How does a small helical protein grip a surface where greasy side chains lie among charged ones? Hydrocarbon is best hidden from water, but covering a charge without giving it a partner is costly. That is the problem posed here by a DUF5615 domain-containing protein from Chloroflexota.

Target sequence: MKFLADENFNNRIIRGLLRRMDSLDLVRVQDLAIAAAADPTVLAWAAAEERVLLTHDKRTMPYYALSRIDKGELLTGVIVVDPELAIGGVIDDLLIIATCSTADDWVGRIEYLPL

The starting binder, 75 residues long: MEEVLRRLRRAYEEAGGLSFEEVARLMRLAISKLERGSIAREVLEIILRRYRRSDDPDVRLAFVKYAAKVLEKAQ

This is the structural model for those sequences.
């Protein structure tokens, strides 16, 4: 499983996740050439790199993800995390996902935590 | 381990499968067979905790599926 963290994704979650699973392939939008890019560009990049997107955006990101599906464009998956959720529970759920899933399992999927 | 995995798969594939407590016991048995400190064991412990906390049968079923997936990938 490969992840892309949206620019505003909580870095405490990322650090806690990598501390538990240091082999996890996760990159952040702000560390890439697509820093500050609009949602459709972030989704297109995620698709090109075969990454599941982690985001706190429960409004516009799901809308653009559905738009990609409607247009027949590849969606490599989106996981929406409510920023009010307890960080430990989010890390636990992402560990389950990273361990139990393949990239193919996430094609065309938008999922909301908690599991 | 093969037998534990087979029984977990049947629990989510068939109506009238194992009881809540029987599934929890299978997950505990599987945990005991996994290497201490492994990611698979740690994740299965998380799955068992979530399974036991849930009162929703559909959520419980989803966690049985996750448990089977962890064991499949650990083989």
């Amino acid at each position: 499983m490969k992840f892309l963290a949206d620019e505003n994704f909580n870095n405490r979650i990322i650090r806690g996740l990598l501390r538990r699973m240091d082999s996890l392939d996760l990159v952040r939008v702000q560390d890439l050439a697509i820093a500050a890019a609009a949602d459709p560009t972030v989704l297109a990049w995620a698709a090109a790199e075969e990454r599941v997107l982690l985001t706190h955006d429960k409004r516009t990101m799901p809308y653009y993800a559905l738009s990609r599906i409607d247009k027949g464009e590849l969606l490599t998956g989106v996981i929406v995390v409510d920023p009010e959720l307890a960080i430990g529970g989010v890390i636990d759920d992402l560990l389950i996902i990273a361990t139990c899933s393949t990239a193919d399992d996430w094609v065309g999927r938008i999922e909301y935590l908690p599991l | 381990m093969e037998e534990v995995l087979r029984r977990l798969r049947r629990a989510y594939e068939e109506a009238g499968g194992l009881s809540f407590e029987e599934v929890a016991r299978l997950m505990r048995l599987a945990i005991s067979k996994l290497e201490r400190g492994s990611i698979a064991r740690e994740v299965l412990e998380i799955i068992l905790r979530r399974y036991r906390r849930s009162d929703d049968p559909d959520v419980r079923l989803a966690f049985v599926k996750y448990a089977a997936k962890v064991l499949e990938k650990a083989q």

All structures and outcomes here come from computation, and no affinity has been measured. Each step makes one or more swaps in the incumbent, the best design so far, and is judged against it. Swaps and numbered helices always belong to the binder.

Q: Would the Ile39Tyr, Ile46Val, Tyr66Lys variant be predicted to bind less well than the incumbent?

A: Yes, far less well, with no reliable pose. In the incumbent, helix 3's Ile39 only grazes the target, while Ile46 rests on target Asp92 and Ile96. Helix 4's Tyr66 covers target Ile96, Cys100 and Leu115. Shortening one side chain and charging another plausibly spoils this greasy contact.

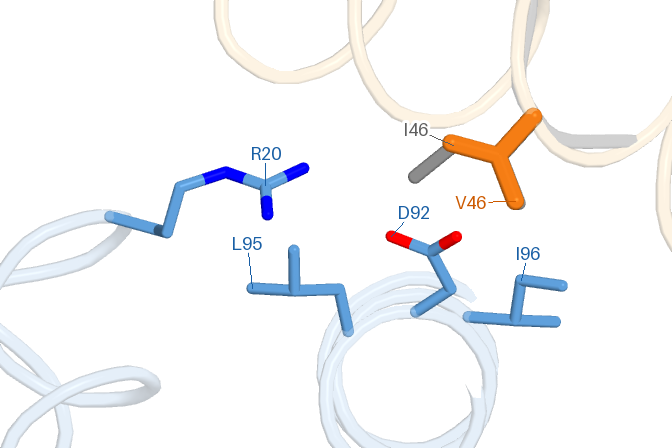
Ile46Val, overlaid on the incumbent's pose near target Asp92 and Ile96, with the old side chain gray, the new orange and target residues blue. Each close-up shows one of several predicted models, with close polar atoms joined by dashes; the text follows the consensus of the predictions, so the two can differ.

Q: Is the interaction likely to be reinforced by Arg50Gln, Tyr66Ile and Lys73Ser?

A: No, likely badly undermined. Arg50 (helix 3) loses its salt bridge to target Asp93, and Lys73 (helix 4) its hydrogen bonds to the backbone of target Thr99 and Ser101. The binder settles differently, with Gln50 at target Ile69 and Asp70, and Ile66 on target Ile110.

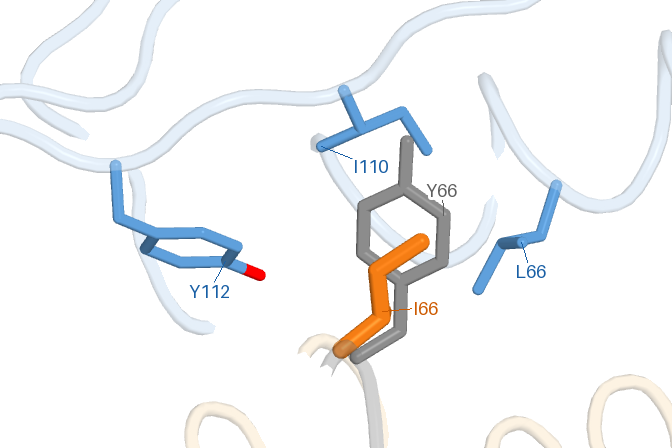
Tyr66Ile near target Leu66, Ile110 and Tyr112, with the old binder overlaid on the new pose.

Q: Briefly: Glu42Gly, Arg49Leu, Lys69Phe and predicted binding?

A: They impair it greatly. Helix 3 gives up the salt bridges from Glu42 to target Arg20 and from Arg49 to target Asp92. On helix 4, Phe69 spreads across target Thr99, Cys100 and Ser101, but Lys73 loses its hold on that threonine. The added packing apparently cannot repay these losses.

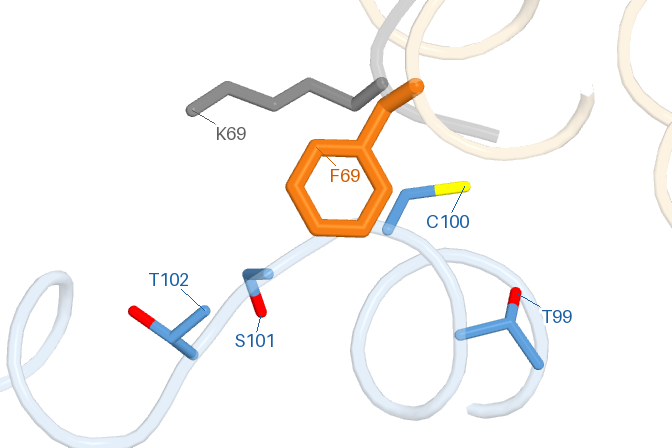
Lys69Phe beside target Thr99, Cys100, Ser101 and Thr102.

Q: Classify Ile39Arg, Phe63Arg, Lys69Arg by expected effect: affinity-enhancing, affinity-reducing or neutral.

A: Strongly affinity-reducing. Arg39 bonds to the backbone of target Arg20, and Arg69 pairs with target Asp105. Arg63, on helix 4, bonds to the backbone of target Leu115, but Arg50 loses that bond and Val43 leaves target Leu95. Putting charge where phenylalanine met leucine may cost more than the new bonds return.

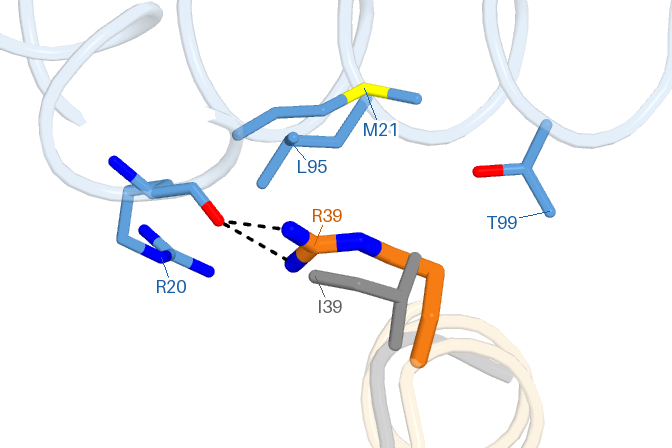
Ile39Arg near target Arg20, Met21, Leu95 and Thr99.

Q: What happens to predicted binding with Glu42Gln, Ile46Val and Arg49Glu?

A: It drops steeply, and no dependable pose emerges. Gln42 has no charge to offer target Arg20, while Glu49 would put acid against acid at target Asp92. Both could compound the trimming of Ile46.

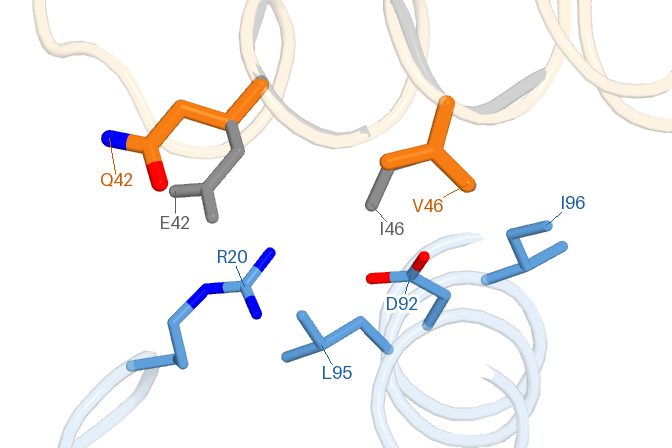
Ile46Val and Glu42Gln, overlaid on the incumbent's pose near target Arg20, Asp92 and Ile96.

Q: Sort Glu42Arg, Ile46Val, Lys73Tyr into a predicted bin: stronger binder, weaker binder or no change.

A: Much weaker binder, without a trustworthy pose. Arg42 would face target Arg20, turning attraction into repulsion. Tyr73 also lacks the amino group that bonded to the target backbone, so the blame cannot be divided.

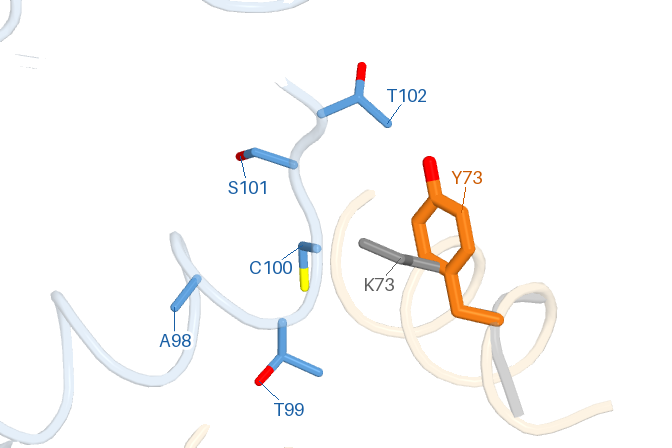
Lys73Tyr, overlaid on the incumbent's pose near target residues Ala98 to Thr102.

Q: Would Arg50Lys, Lys69Arg, Lys73Leu be expected to bind less well than the incumbent?

A: No, about as well, and the incumbent stays. Lys50 keeps the salt bridge to target Asp93, though not the bond to the backbone of target Leu115. Arg69 reaches target Asp105, and Leu73 trades backbone bonds for packing on target Cys100. Gains and losses may cancel.

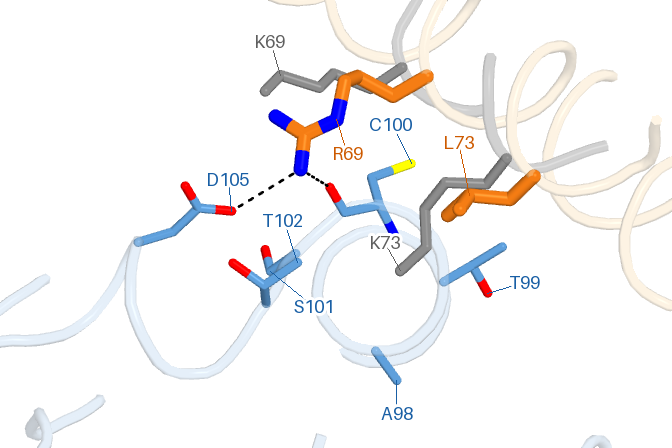
Lys73Leu and Lys69Arg near target Thr99, Cys100 and Asp105.

Q: Are Ile46Val, Ile47Val and Arg50Gln likely to reinforce the interaction?

A: No, they likely undermine it severely, leaving the pose uncertain. Both helix 3 isoleucines lean on target Ile96, and valine is a carbon shorter. Gln50 also forfeits the charge pairing with target Asp93. Every variant with Ile46Val has lost its pose, which is suggestive, although the swap never comes alone.

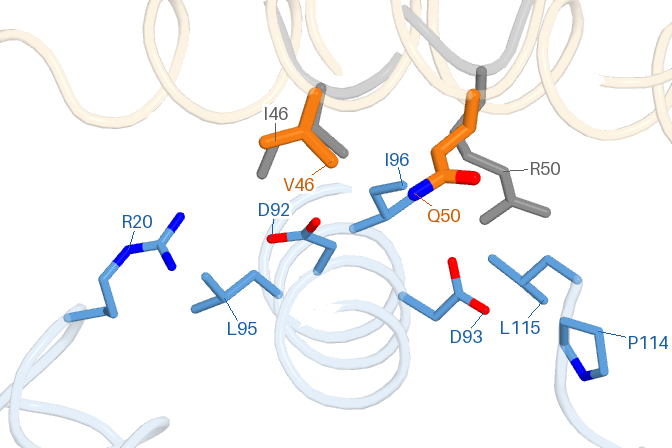
Ile46Val and Arg50Gln near target Asp92, Asp93, Ile96 and Leu115.

Q: Briefly: Val70Gly and predicted binding?

A: It improves it greatly, making a new incumbent. Position 70, on helix 4, only brushes target Thr99 and Cys100 before and after, and Lys69 even loses its packing on that cysteine. These contacts do not explain the gain. Glycine usually costs a helix stability, but here the missing side chain may let the surfaces fit more comfortably.

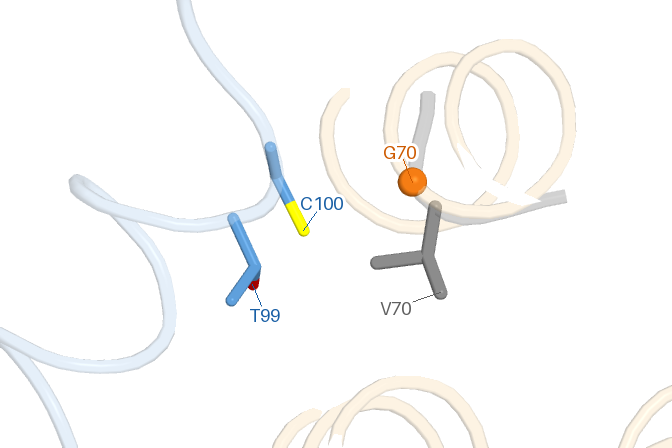
Val70Gly opposite target Thr99 and Cys100.

Q: Classify the expected effect on affinity of Ile46His, Tyr66Leu and Lys69Glu.

A: Sharply affinity-reducing, with no credible pose. Polar His46 would meet target Ile96, Leu66 offers less surface than the ring it replaces, and Glu69 brings negative charge near target Asp105. Any of these could contribute.

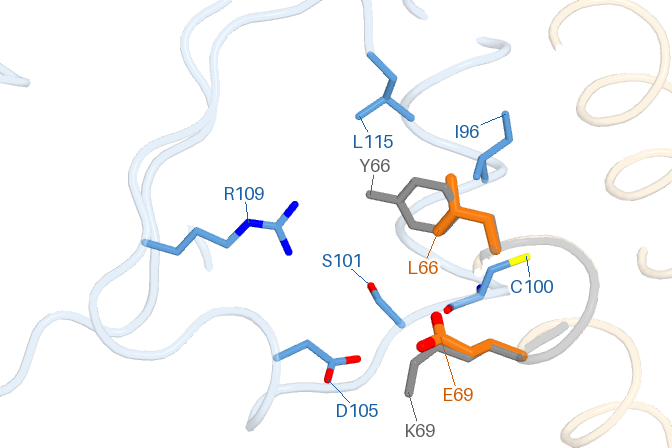
Tyr66Leu and Lys69Glu, overlaid on the incumbent's pose near target Ile96, Cys100, Asp105 and Leu115.

Q: What happens to binding with Val43Ile, Arg49Lys and Tyr66Trp?

A: It likely goes down. On helix 3, Ile43 meets target Leu95, Ile96 and Thr99 just as valine does, and Lys49 drops an already faint contact with target Asp92. Trp66 adds target Ile97 and Ser101 to the tyrosine's partners. Touching more need not mean fitting better, and the extra bulk may crowd the interface.

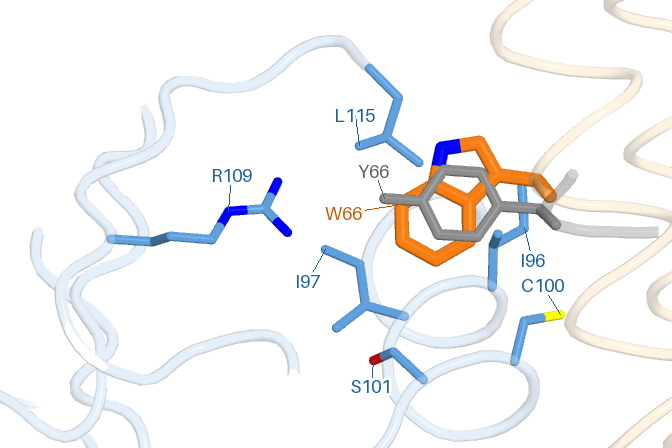
Tyr66Trp among target Ile96, Ile97, Cys100, Ser101 and Leu115.

Q: Sort Ile39Val, Val43Gly, Lys69Phe by predicted binding: stronger, weaker or no change.

A: Far weaker, and the binder finds no convincing pose. Ile39 and Lys69 make only glancing contact in the incumbent, so suspicion falls on Gly43, which would leave a hollow over target Leu95, Ile96 and Thr99.

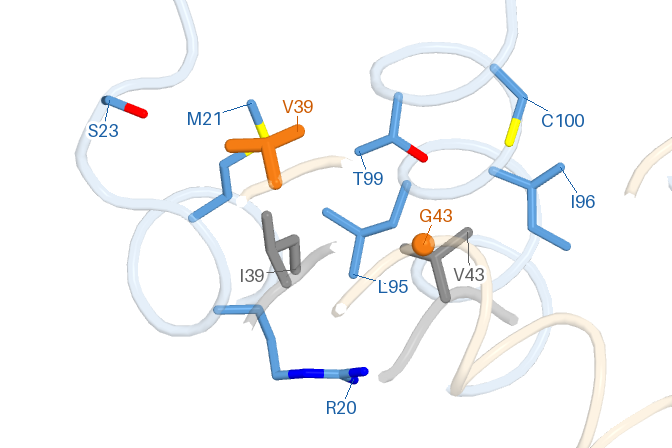
Val43Gly and Ile39Val near target Met21, Leu95, Ile96 and Thr99.

Q: Would Lys65Tyr be predicted to bind less well than the incumbent?

A: Yes, less well. Lys65, on helix 4, has no lasting target contact, whereas Tyr65 hydrogen-bonds to target Asp105 and Lys69 returns to target Cys100. The contacts do not account for the decline; perhaps removing positive charge near an aspartate matters.

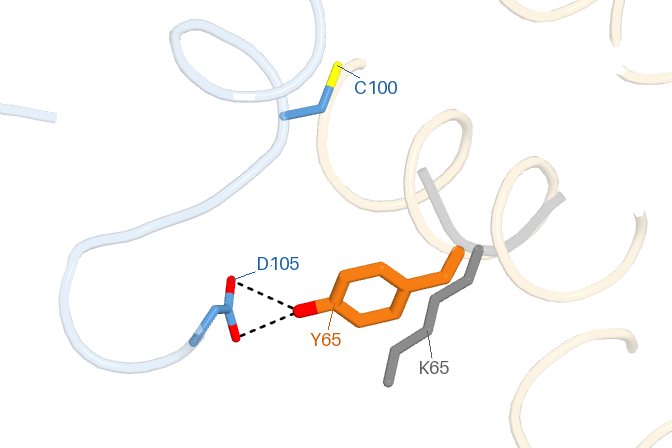
Lys65Tyr near target Cys100 and Asp105.

Q: Is the interaction likely to be reinforced by Val43Ile, Arg49Leu and Val59Leu?

A: No, likely much undermined. Ile43 keeps valine's partners, and Leu49 makes no consistent contact. Leu59, on helix 4, still only skims target Leu115, while nearby Phe63 loses its packing there. The larger leucine may disturb the ring, though no swap is isolated.

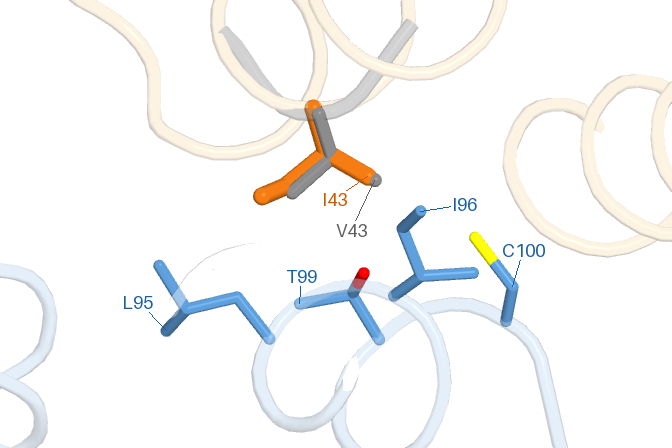
Val43Ile against target Leu95, Ile96, Thr99 and Cys100.

Q: Briefly: Lys69Arg and predicted binding?

A: No real effect, so it is not kept. Arginine turns a passing contact with target Asp105 into a salt bridge. At the interface's edge, such a pair may gain little over what water already provides.

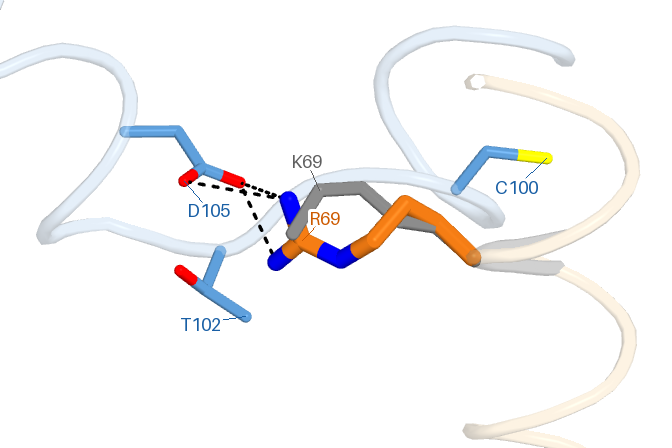
Lys69Arg near target Cys100, Thr102 and Asp105.

Q: Classify the expected effect on affinity of Ile46Pro, Tyr66His and Gly70Ala.

A: Heavily affinity-reducing, with the pose unresolved. Proline tends to break helices, and here replaces a residue lying on target Ile96. His66 is smaller and more polar than tyrosine. With these alongside, alanine's own effect is unknowable.

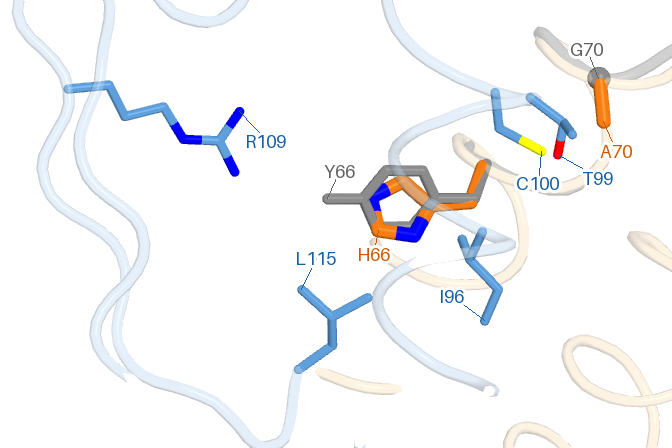
Tyr66His and Gly70Ala, overlaid on the incumbent's pose near target Ile96, Thr99, Cys100 and Leu115.

Q: What happens to binding with Leu5Ile, Ile39Leu and Lys73Met?

A: It likely goes up, and all three swaps enter the incumbent. Leu39 settles on target Met21 and Thr99, where isoleucine hardly made contact, although Val43 releases that threonine. Met73 exchanges lysine's backbone bonds for packing along target Thr99 to Thr102. Position 5, on helix 1, stays clear of the target. Better nonpolar coverage is a plausible cause, but the credit cannot be apportioned.

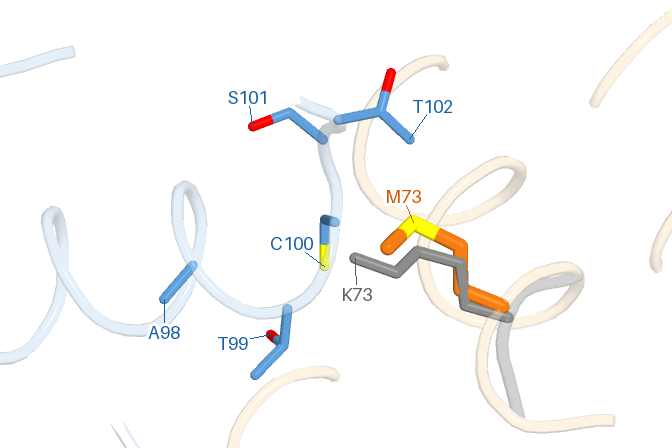
Lys73Met along target Ala98, Thr99, Cys100, Ser101 and Thr102.

Q: Sort Val43Arg, Ile47His, Tyr66Thr by predicted binding: stronger, weaker or no change.

A: Much weaker, with no reliable pose. All three original side chains pack on target Ile96, and the replacements are charged or polar. Threonine is probably also too short to keep Tyr66's hydrogen bond, seen in this incumbent, to target Arg109.

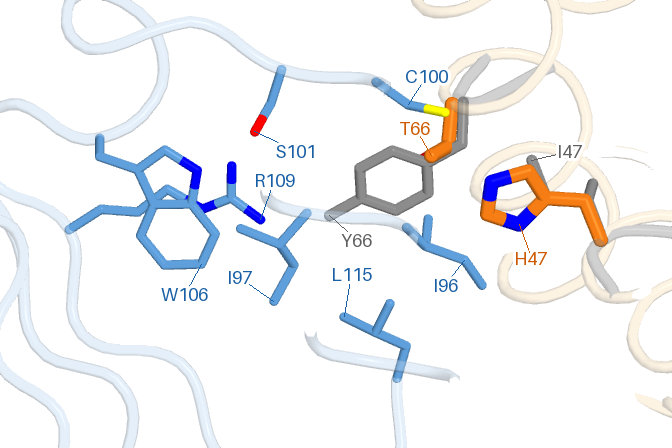
Tyr66Thr and Ile47His, overlaid on the incumbent's pose near target Ile96, Cys100, Arg109 and Leu115.

Q: Would Gly70Val be predicted to bind less well than the incumbent?

A: Yes, far less well. Valine packs on target Cys100 and Val43 regains target Thr99, but Met73 loses its packing on target Thr99, Cys100 and Ser101. This reversal supports the idea that valine at 70 props the end of helix 4 away from the target.

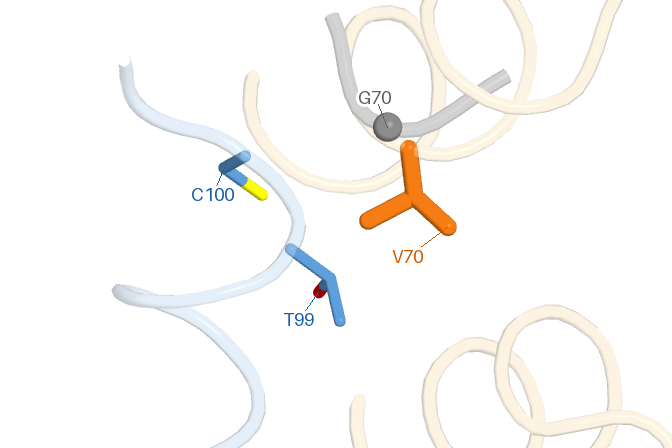
Gly70Val opposite target Thr99 and Cys100.

The best design overall carries Leu5Ile, Ile39Leu, Val70Gly and Lys73Met. It has a confidently modelled interface and is predicted to bind far better than the start.

Its sequence: MEEVIRRLRRAYEEAGGLSFEEVARLMRLAISKLERGSLAREVLEIILRRYRRSDDPDVRLAFVKYAAKGLEMAQ

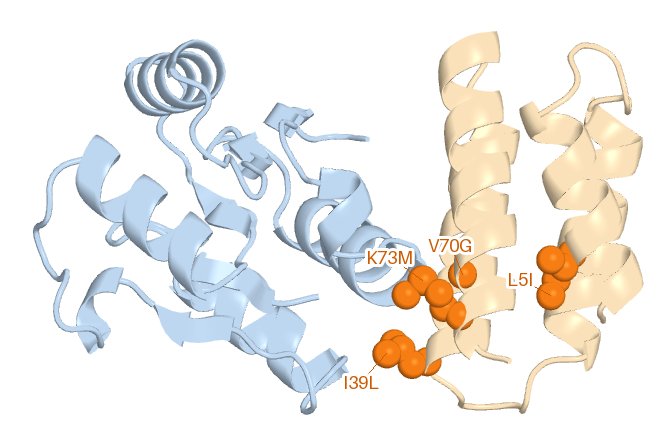
The final complex, with the target pale blue, the binder pale orange and side chains that differ from the start as orange spheres.

The predictions favor a closely fitted nonpolar center. Binder Val43, Ile46, Ile47 and Tyr66 surround target Ile96, while Phe63 and Tyr66 cover target Leu115. Variants that shrink these residues, enlarge them or make them polar all fare worse, though always with several swaps at once.

Around that center, they favor matched charges: an acid at binder position 42 for target Arg20, and a base at 50 for target Asp93. Lysine and arginine serve about equally at 69, near target Asp105. Leu39 and Met73, adopted together, extend the packing toward target Met21 and the stretch from Thr99 to Thr102.

The clearest single preference is for glycine over valine at binder position 70, opposite target Thr99 and Cys100. The predictions argue against bulk there, against tyrosine at 65, against like charges facing each other, and against assuming that an extra hydrogen bond or salt bridge makes a better binder.